Engineer: The target is a thioredoxin from Catellatospora, possibly one domain of the full protein, and the binder is a 78-residue minibinder.

Target sequence: MGTVEFTTDNFVEQTSGEGITFIDFWAEWCGPCKRFAPVYERAAESHPDITFGKVDTEAQQELAAMFNIQSIPTIMAIRDDVVVYSEPGAMPDAAFTDLIKKVREIDPERLKAAKTEHEDHAH

Starting binder: QKFSKKQLKVFFRIFMRAVKFFKSNGIGDTDNLKKQAQYFKEKLEEFLEEEEEEDEDDEEFAEEFIKKLKEVLKELAQ

Modelled complex:
């Protein structure tokens, strides 16, 4: 229901496990970020099963550094603990809707393949 | 700012899976992935240095992750 502010404190909780999470990396000084914000907010209203997070790169510099965010806005999609999309650039409603559809439609076997080369014995 | 053991494990899992996924699909910014790996290795090294009194399990996971990140860096350099 709407967007969620992501910080280093809640990032793990918000992105871990089954499901889809989008992340909008932004900053107040960024004009294209502001033009994208209403597109992102509308998508969040239309897809209550998906988490739409926002990272204020000025307030969350270490988190932005972890993903080497070099240009804003950057839109990232994580599905089942796999980053499946990470690109700079604002986009219009139609393009973002298409991206959401593509993320939902990713072949589960390709996601499974990305997981099988990582030895994760713990939780 | 320090990341906890739990955060580092989740970040590592996300990163390694991203590398695999992007390479399997013939997409992704190799230079960006290299910089992510370098930064993450730095954070793991800081974890080891600042927590010298940590138990042996904490050191083993971080050293294992650093080894794998070095392998990824070699692979991406090609």
């Amino acid at each position: 229901m709407g967007t969620v502010e992501f910080t280093t404190d809640n990032f793990v909780e918000q992105t871990s496990g089954e499901g889809i999470t989008f992340i909008d990396f932004w900053a107040e000084w960024c004009g294209p970020c502001k033009r994208f914000a209403p597109v992102y907010e509308r998508a969040a209203e239309s897809h209550p099963d998906i988490t739409f997070g926002k990272v204020d790169t000025e307030a969350q510099q270490e988190l932005a550094a972890m993903f080497n965010i070099q240009s804003i806005p950057t839109i990232m999609a994580i599905r089942d603990d796999v980053v499946v999309y990470s690109e700079p650039g604002a986009m219009p409603d139609a393009a973002f809707t298409d991206l959401i559809k593509k993320v939902r439609e990713i072949d589960p076997e390709r996601l499974k393949a990305a997981k099988t080369e990582h030895e994760d014995h713990a939780h | 700012q320090k990341f906890s053991k739990k955060q580092l494990k989740v970040f590592f899992r996300i990163f390694m899976r991203a590398v695999k996924f992007f390479k399997s699909n013939g997409i992704g910014d190799t230079d960006n992935l290299k910089k992510q790996a370098q930064y993450f290795k730095e954070k793991l090294e800081e974890f080891l240095e600042e927590e010298e009194e940590e138990d042996e399990d904490d050191e083993e996971f971080a050293e294992e992750f650093i080894k794998k990140l070095k392998e990824v860096l070699k692979e991406l350099a090609q």

Where does it sit?

Analyst: Its first two helices lie across target helix residues such as Phe11, Met66 and Phe67, the strand from Val82 to Val84, and the helix around Ala114. All structures and outcomes here are computed by a model, not measured. Each variant is compared with the baseline, the best design up to that point.

Engineer: What does Phe21Trp/Tyr39Pro/Phe40Arg do to the binder?

Analyst: It ranks far lower, with no reliable placement on the target. Originally, binder Phe21 rests against target Val82, Val84 and Ile106, while Tyr39 and Phe40 cover target Met66. Added bulk, a helix-breaking proline or a charge beside methionine could each be responsible.

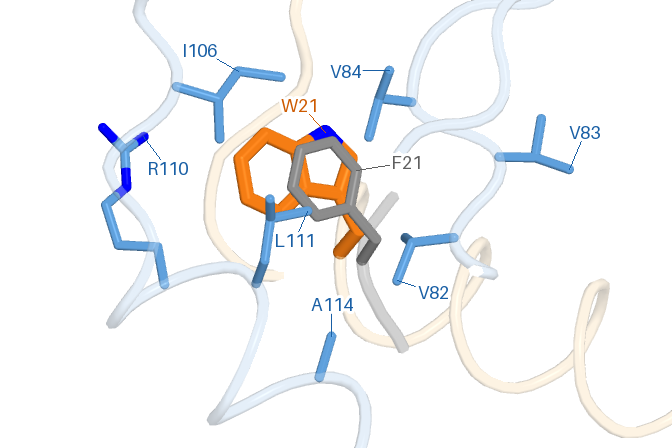
Phe21Trp near target Val82, Val84 and Ile106, with the old side chain gray, the new one orange and target residues blue. Only one of the repeated predictions is pictured each time, with dashes for its possible hydrogen bonds; the text follows the consensus of the predictions, so the two can differ.

Engineer: And Lys6Phe/Phe11Leu/Lys43Trp?

Analyst: A large predicted loss, again without a dependable binding mode. Both lysines only graze the target, whereas binder Phe11 nestles among target Phe11, Leu63, Met66 and Phe67. Leucine may underfill that patch, but it isn't tested alone.

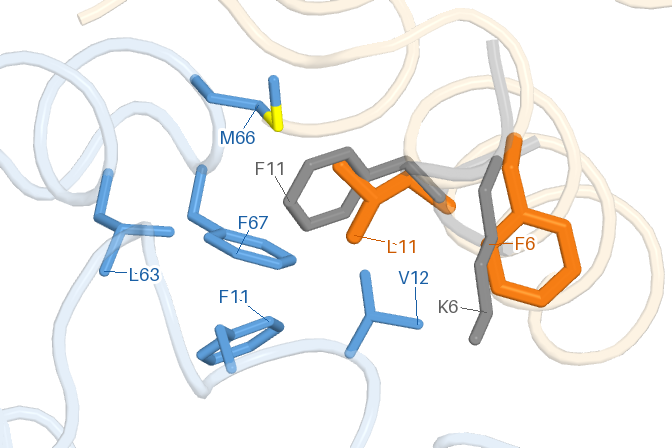
Phe11Leu and Lys6Phe with target Phe11, Val12, Leu63, Met66 and Phe67.

Engineer: What about Phe11Tyr?

Analyst: It scores below the baseline. Tyrosine keeps target Phe11 and Met66 but loses Leu63 and Phe67. Its hydroxyl probably suits this nonpolar patch poorly.

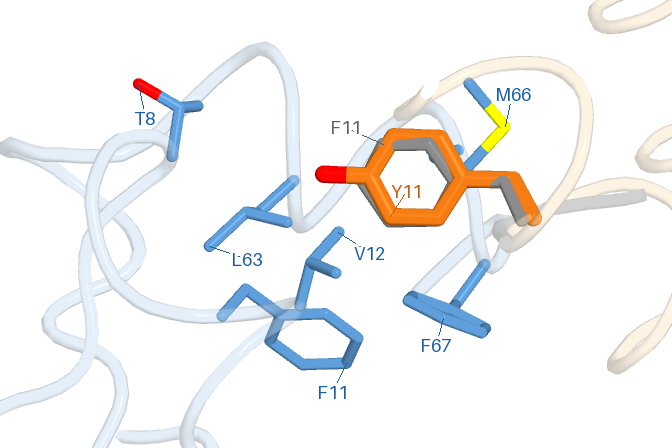
Phe11Tyr among target Phe11, Leu63, Met66 and Phe67.

Engineer: How does Ile14Leu fare?

Analyst: It is predicted to bind more tightly and becomes the baseline. On the binder's first helix, isoleucine only brushes the target, while leucine settles against target Asp81. Binder Arg13 and Arg17 lose their salt bridges to that aspartate, so leucine's shape or stronger helix preference may outweigh them.

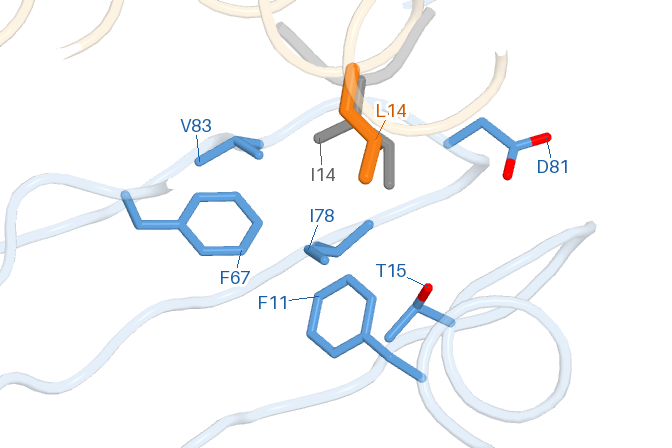
Ile14Leu near target Phe67, Ile78, Asp81 and Val83.

Engineer: And Phe11Tyr/Ala18Gly/Glu71Met?

Analyst: That scores far below the baseline, and its position is uncertain. Tyrosine is already unfavorable alone. Glycine removes the methyl touching target Val83 and may loosen the helix, while binder Glu71 has no stable contact to lose.

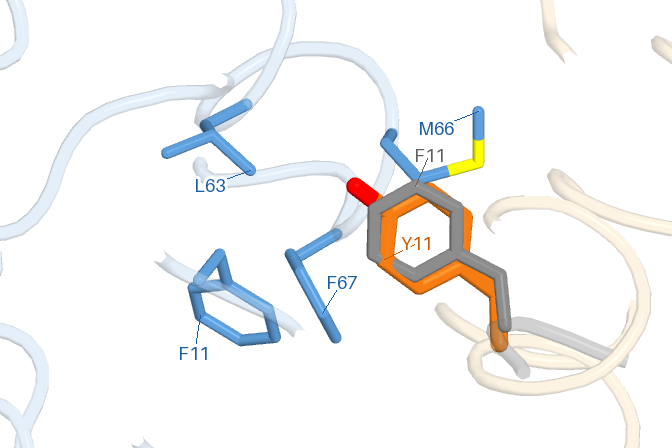
Phe11Tyr beside target Phe11, Leu63, Met66 and Phe67.

Engineer: What happens with Phe3Ile?

Analyst: It is predicted to diminish binding sharply. From the binder's opening loop, phenylalanine spans target Thr8, Glu62 and Met66. Isoleucine keeps the first two but misses Met66, suggesting the ring's reach matters.

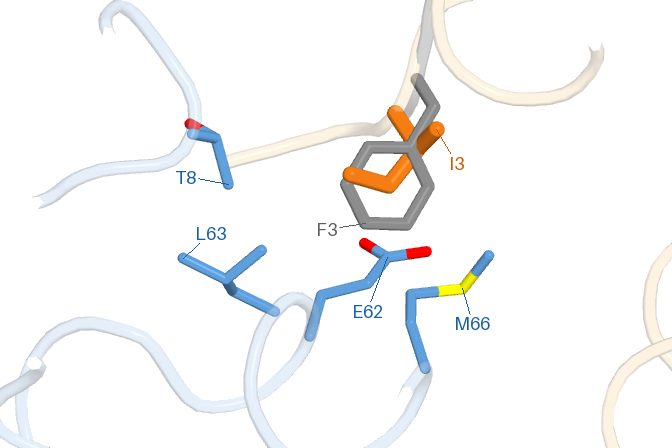
Phe3Ile with target Thr8, Glu62 and Met66.

Engineer: And Gln7Leu/Phe40Tyr?

Analyst: The variant ranks much lower. Leucine touches target Thr8, Glu62 and Leu63 but cannot make glutamine's hydrogen bond to the Thr8 backbone. Tyrosine still meets target Met66. The binder shifts, and its Ala18 and Phe22 leave target Val83, though neither edit can be singled out.

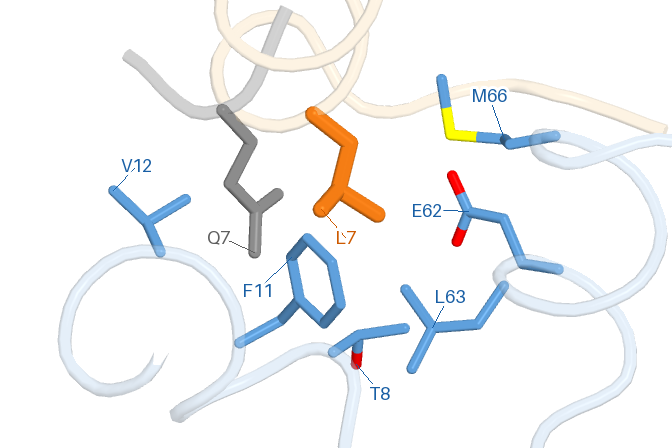
Gln7Leu near target Thr8, Glu62 and Leu63.

Engineer: How about Lys20Trp/Asn32Ser?

Analyst: It is predicted to bind far more weakly. Tryptophan extends lysine's contact with target Ala114 to Ala113 and Glu117, but binder Phe21 loses target Arg110. Serine hydrogen-bonds to target Asn68 without asparagine's backbone bond or packing. Either edit could be the cause.

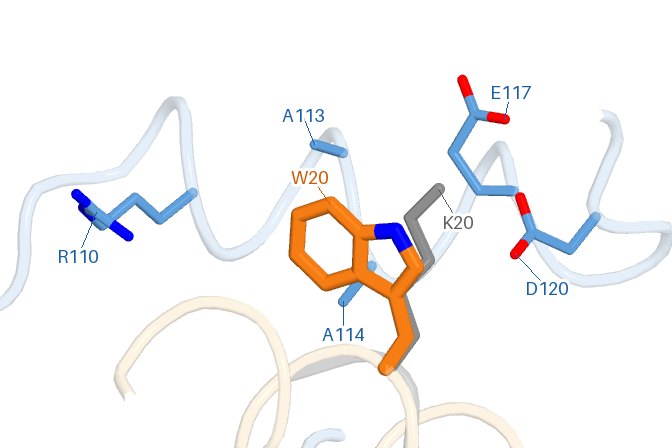
Lys20Trp beside target Ala113, Ala114 and Glu117.

Engineer: What does Gln1Ser/Arg17Asn/Ala18Thr give?

Analyst: A predicted gain, so all three edits carry forward. Where arginine and alanine simply lie against the target, Asn17 hydrogen-bonds to the backbone of target Asp81, and Thr18 to that of Val83. Binder Leu14 also gains target Phe67, Val82 and Val83, while position 1 stays marginal. Short polar side chains plausibly suit the exposed strand edge, but the credit can't be divided.

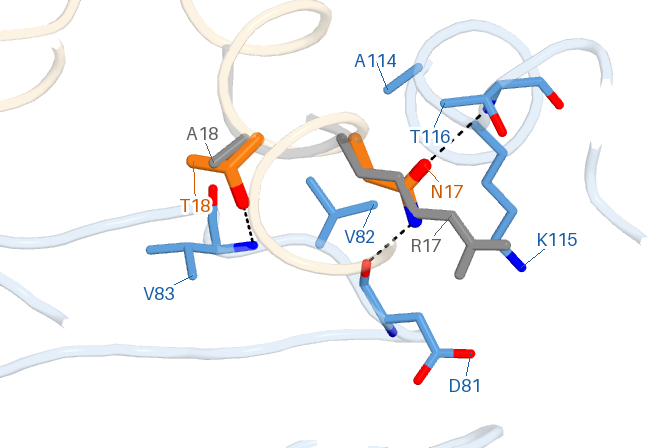
Arg17Asn and Ala18Thr along target Asp81, Val82 and Val83.

Engineer: And Arg13Lys?

Analyst: It ranks about level, so the baseline stays. Arginine has no persistent contact here, and lysine forms a salt bridge with target Asp81. That pairing apparently adds little, perhaps because water competes for both charges.

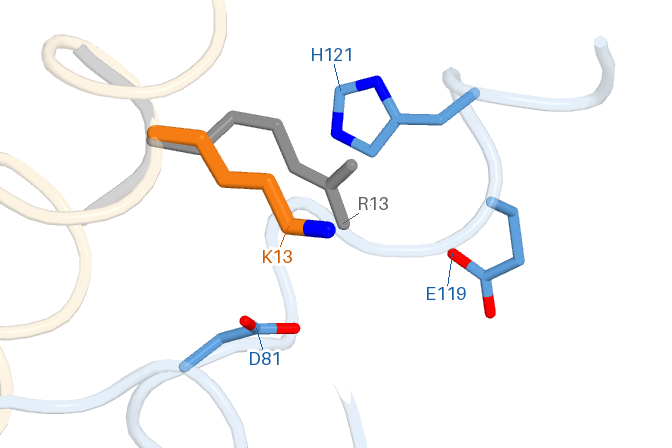
Arg13Lys near target Asp81 and Glu119.

Engineer: What about Phe3Arg/Leu14Met/Phe22Asn?

Analyst: It scores well below the baseline. Arginine trades the ring's contacts with target Thr8, Glu62 and Met66 for a salt bridge to Asp9. Methionine loses target Asp81 and Val82, and asparagine only skims Val83. Given Phe3Ile, the missing ring at position 3 is a likely contributor.

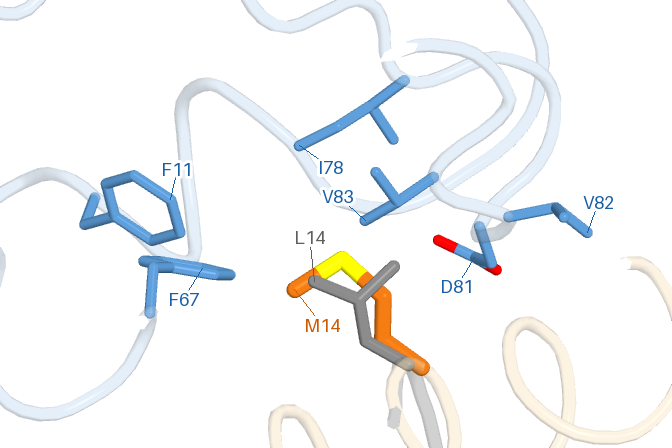
Leu14Met among target Phe67, Ile78 and Val83.

Engineer: And Lys9Glu/Leu14Glu/Glu64Lys?

Analyst: That ranks lower. Binder positions 9 and 64 have little or no target contact. Glu14 keeps target Val83 but gives up Phe67, Ile78, Asp81 and Val82. A carboxylate among nonpolar residues and near an aspartate is the likeliest problem.

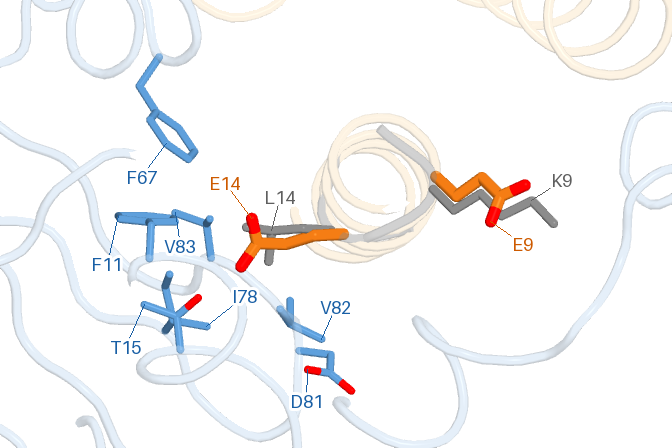
Leu14Glu and Lys9Glu, with target Phe67, Ile78, Asp81 and Val83.

Engineer: How does Phe22Met/Phe61Met do?

Analyst: It is predicted to boost binding and becomes the baseline. Binder Phe22 lies on target Val83 and Val84, whereas methionine just brushes Val83. Position 61, in the third helix, has no lasting target contact either way. The contacts don't explain this gain.

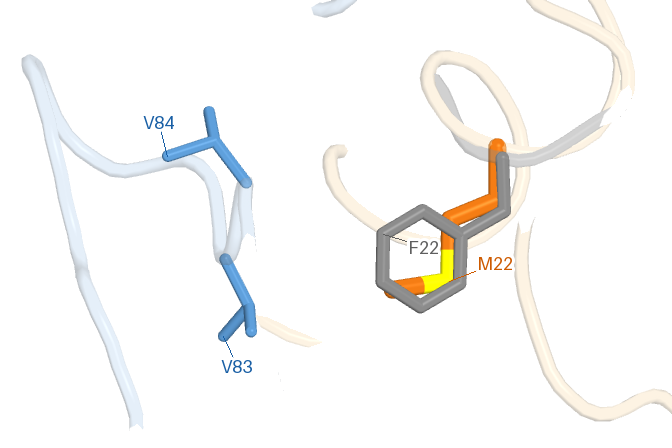
Phe22Met beside target Val83 and Val84.

Engineer: And Phe11Trp/Phe21Ile/Gln36Val?

Analyst: A steep predicted loss, with no trustworthy arrangement of the complex. The edits alter both rings seated in the target's nonpolar patches and remove binder Gln36's hydrogen bond to the target Phe67 backbone. Their separate costs are unknown.

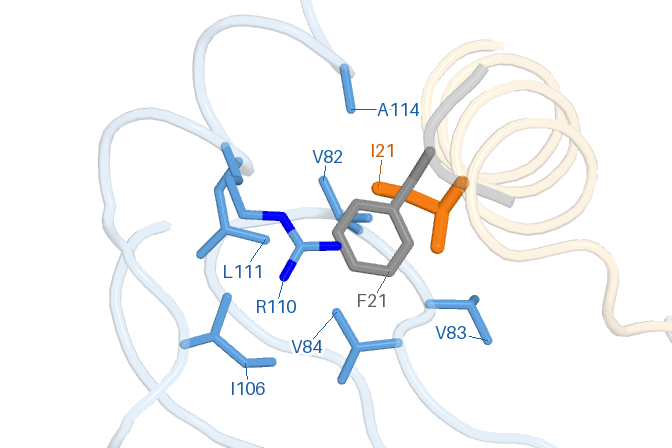
Phe21Ile near target Val82, Val84, Ile106 and Leu111.

Engineer: What about Gln36Arg?

Analyst: It is predicted to bind more weakly. From the second helix, arginine still leans on target Phe67 and Asn68, but the backbone hydrogen bond disappears. Glutamine's shorter amide seems better placed to make it.

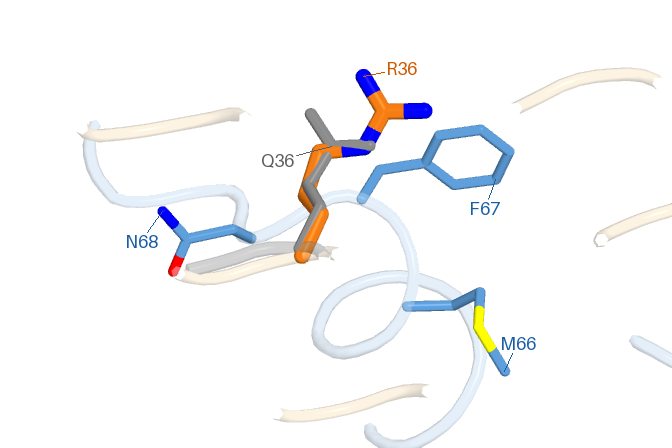
Gln36Arg with target Phe67 and Asn68.

Engineer: And Asp57Glu?

Analyst: The ranking is essentially unchanged, and the edit isn't kept. This third-helix position keeps its charge and makes no steady target contact with either residue.

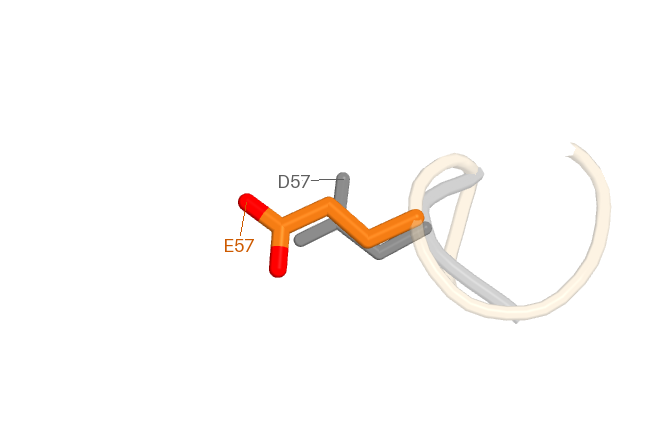
Asp57Glu, with no target residue close enough to draw.

Engineer: What does Phe40Ser do?

Analyst: It ranks far lower. Serine loses the ring's contact with target Met66, and binder Lys20 loses a hydrogen bond to the target Ala113 backbone. The ring probably shields the methionine and may also brace the binder's helices.

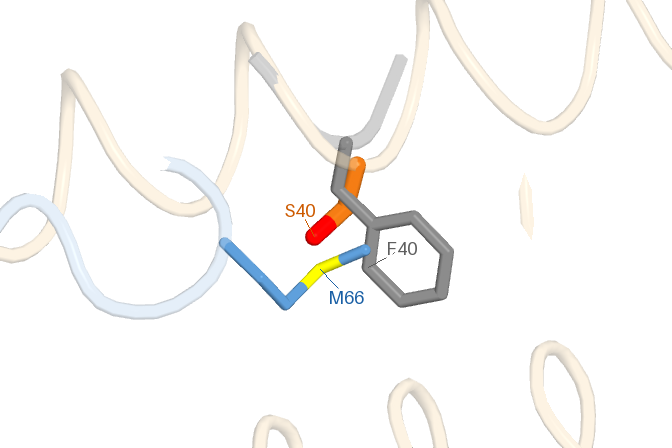
Phe40Ser beside target Met66.

Engineer: And Gln36Arg/Glu64Asp?

Analyst: It scores below the baseline. Arginine again touches target Phe67 and Asn68 without the backbone bond, and binder position 64 stays off the interface. The loss resembles that of Gln36Arg alone.

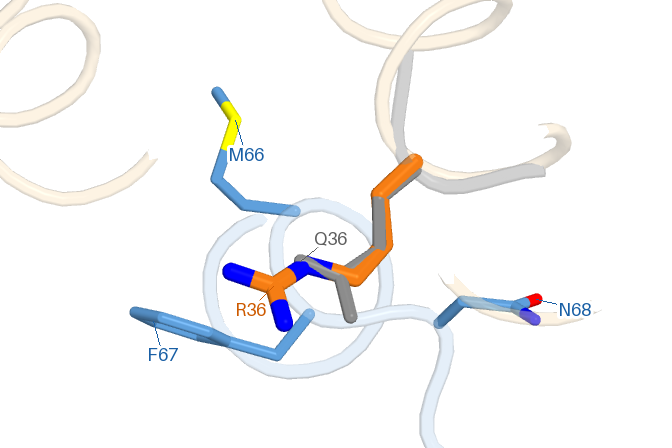
Gln36Arg near target Met66, Phe67 and Asn68.

Engineer: Which design is best overall?

Analyst: The one carrying Gln1Ser/Ile14Leu/Arg17Asn/Ala18Thr/Phe22Met/Phe61Met. It ranks far above the start, with a confidently predicted interface.

Final binder: SKFSKKQLKVFFRLFMNTVKFMKSNGIGDTDNLKKQAQYFKEKLEEFLEEEEEEDEDDEEMAEEFIKKLKEVLKELAQ

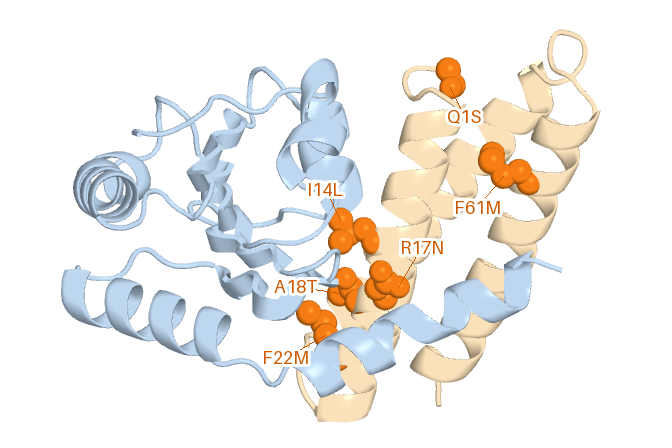
The final complex, with the target pale blue, the binder pale orange and side chains that differ from the start as orange spheres.

Engineer: So what does this target want from a binder?

Analyst: The predictions favor phenylalanines at binder positions 3, 11 and 40 around target Met66, each supported by a single edit, and leucine at 14 between target Phe67 and the strand. Binder Phe21 covers a second nonpolar patch, though it is only changed alongside other residues.

They also favor neutral polar side chains that reach the target's backbone: binder Gln36 to Phe67 and, on evidence from combined edits, Gln7 to Thr8, Asn32 to Asn68, Asn17 to Asp81 and Thr18 to Val83. They argue against shrinking the rings at 3 and 40, adding a hydroxyl at 11, putting arginine at 36 and probably placing a charge at 14. An added salt bridge to target Asp81 brings no clear predicted benefit.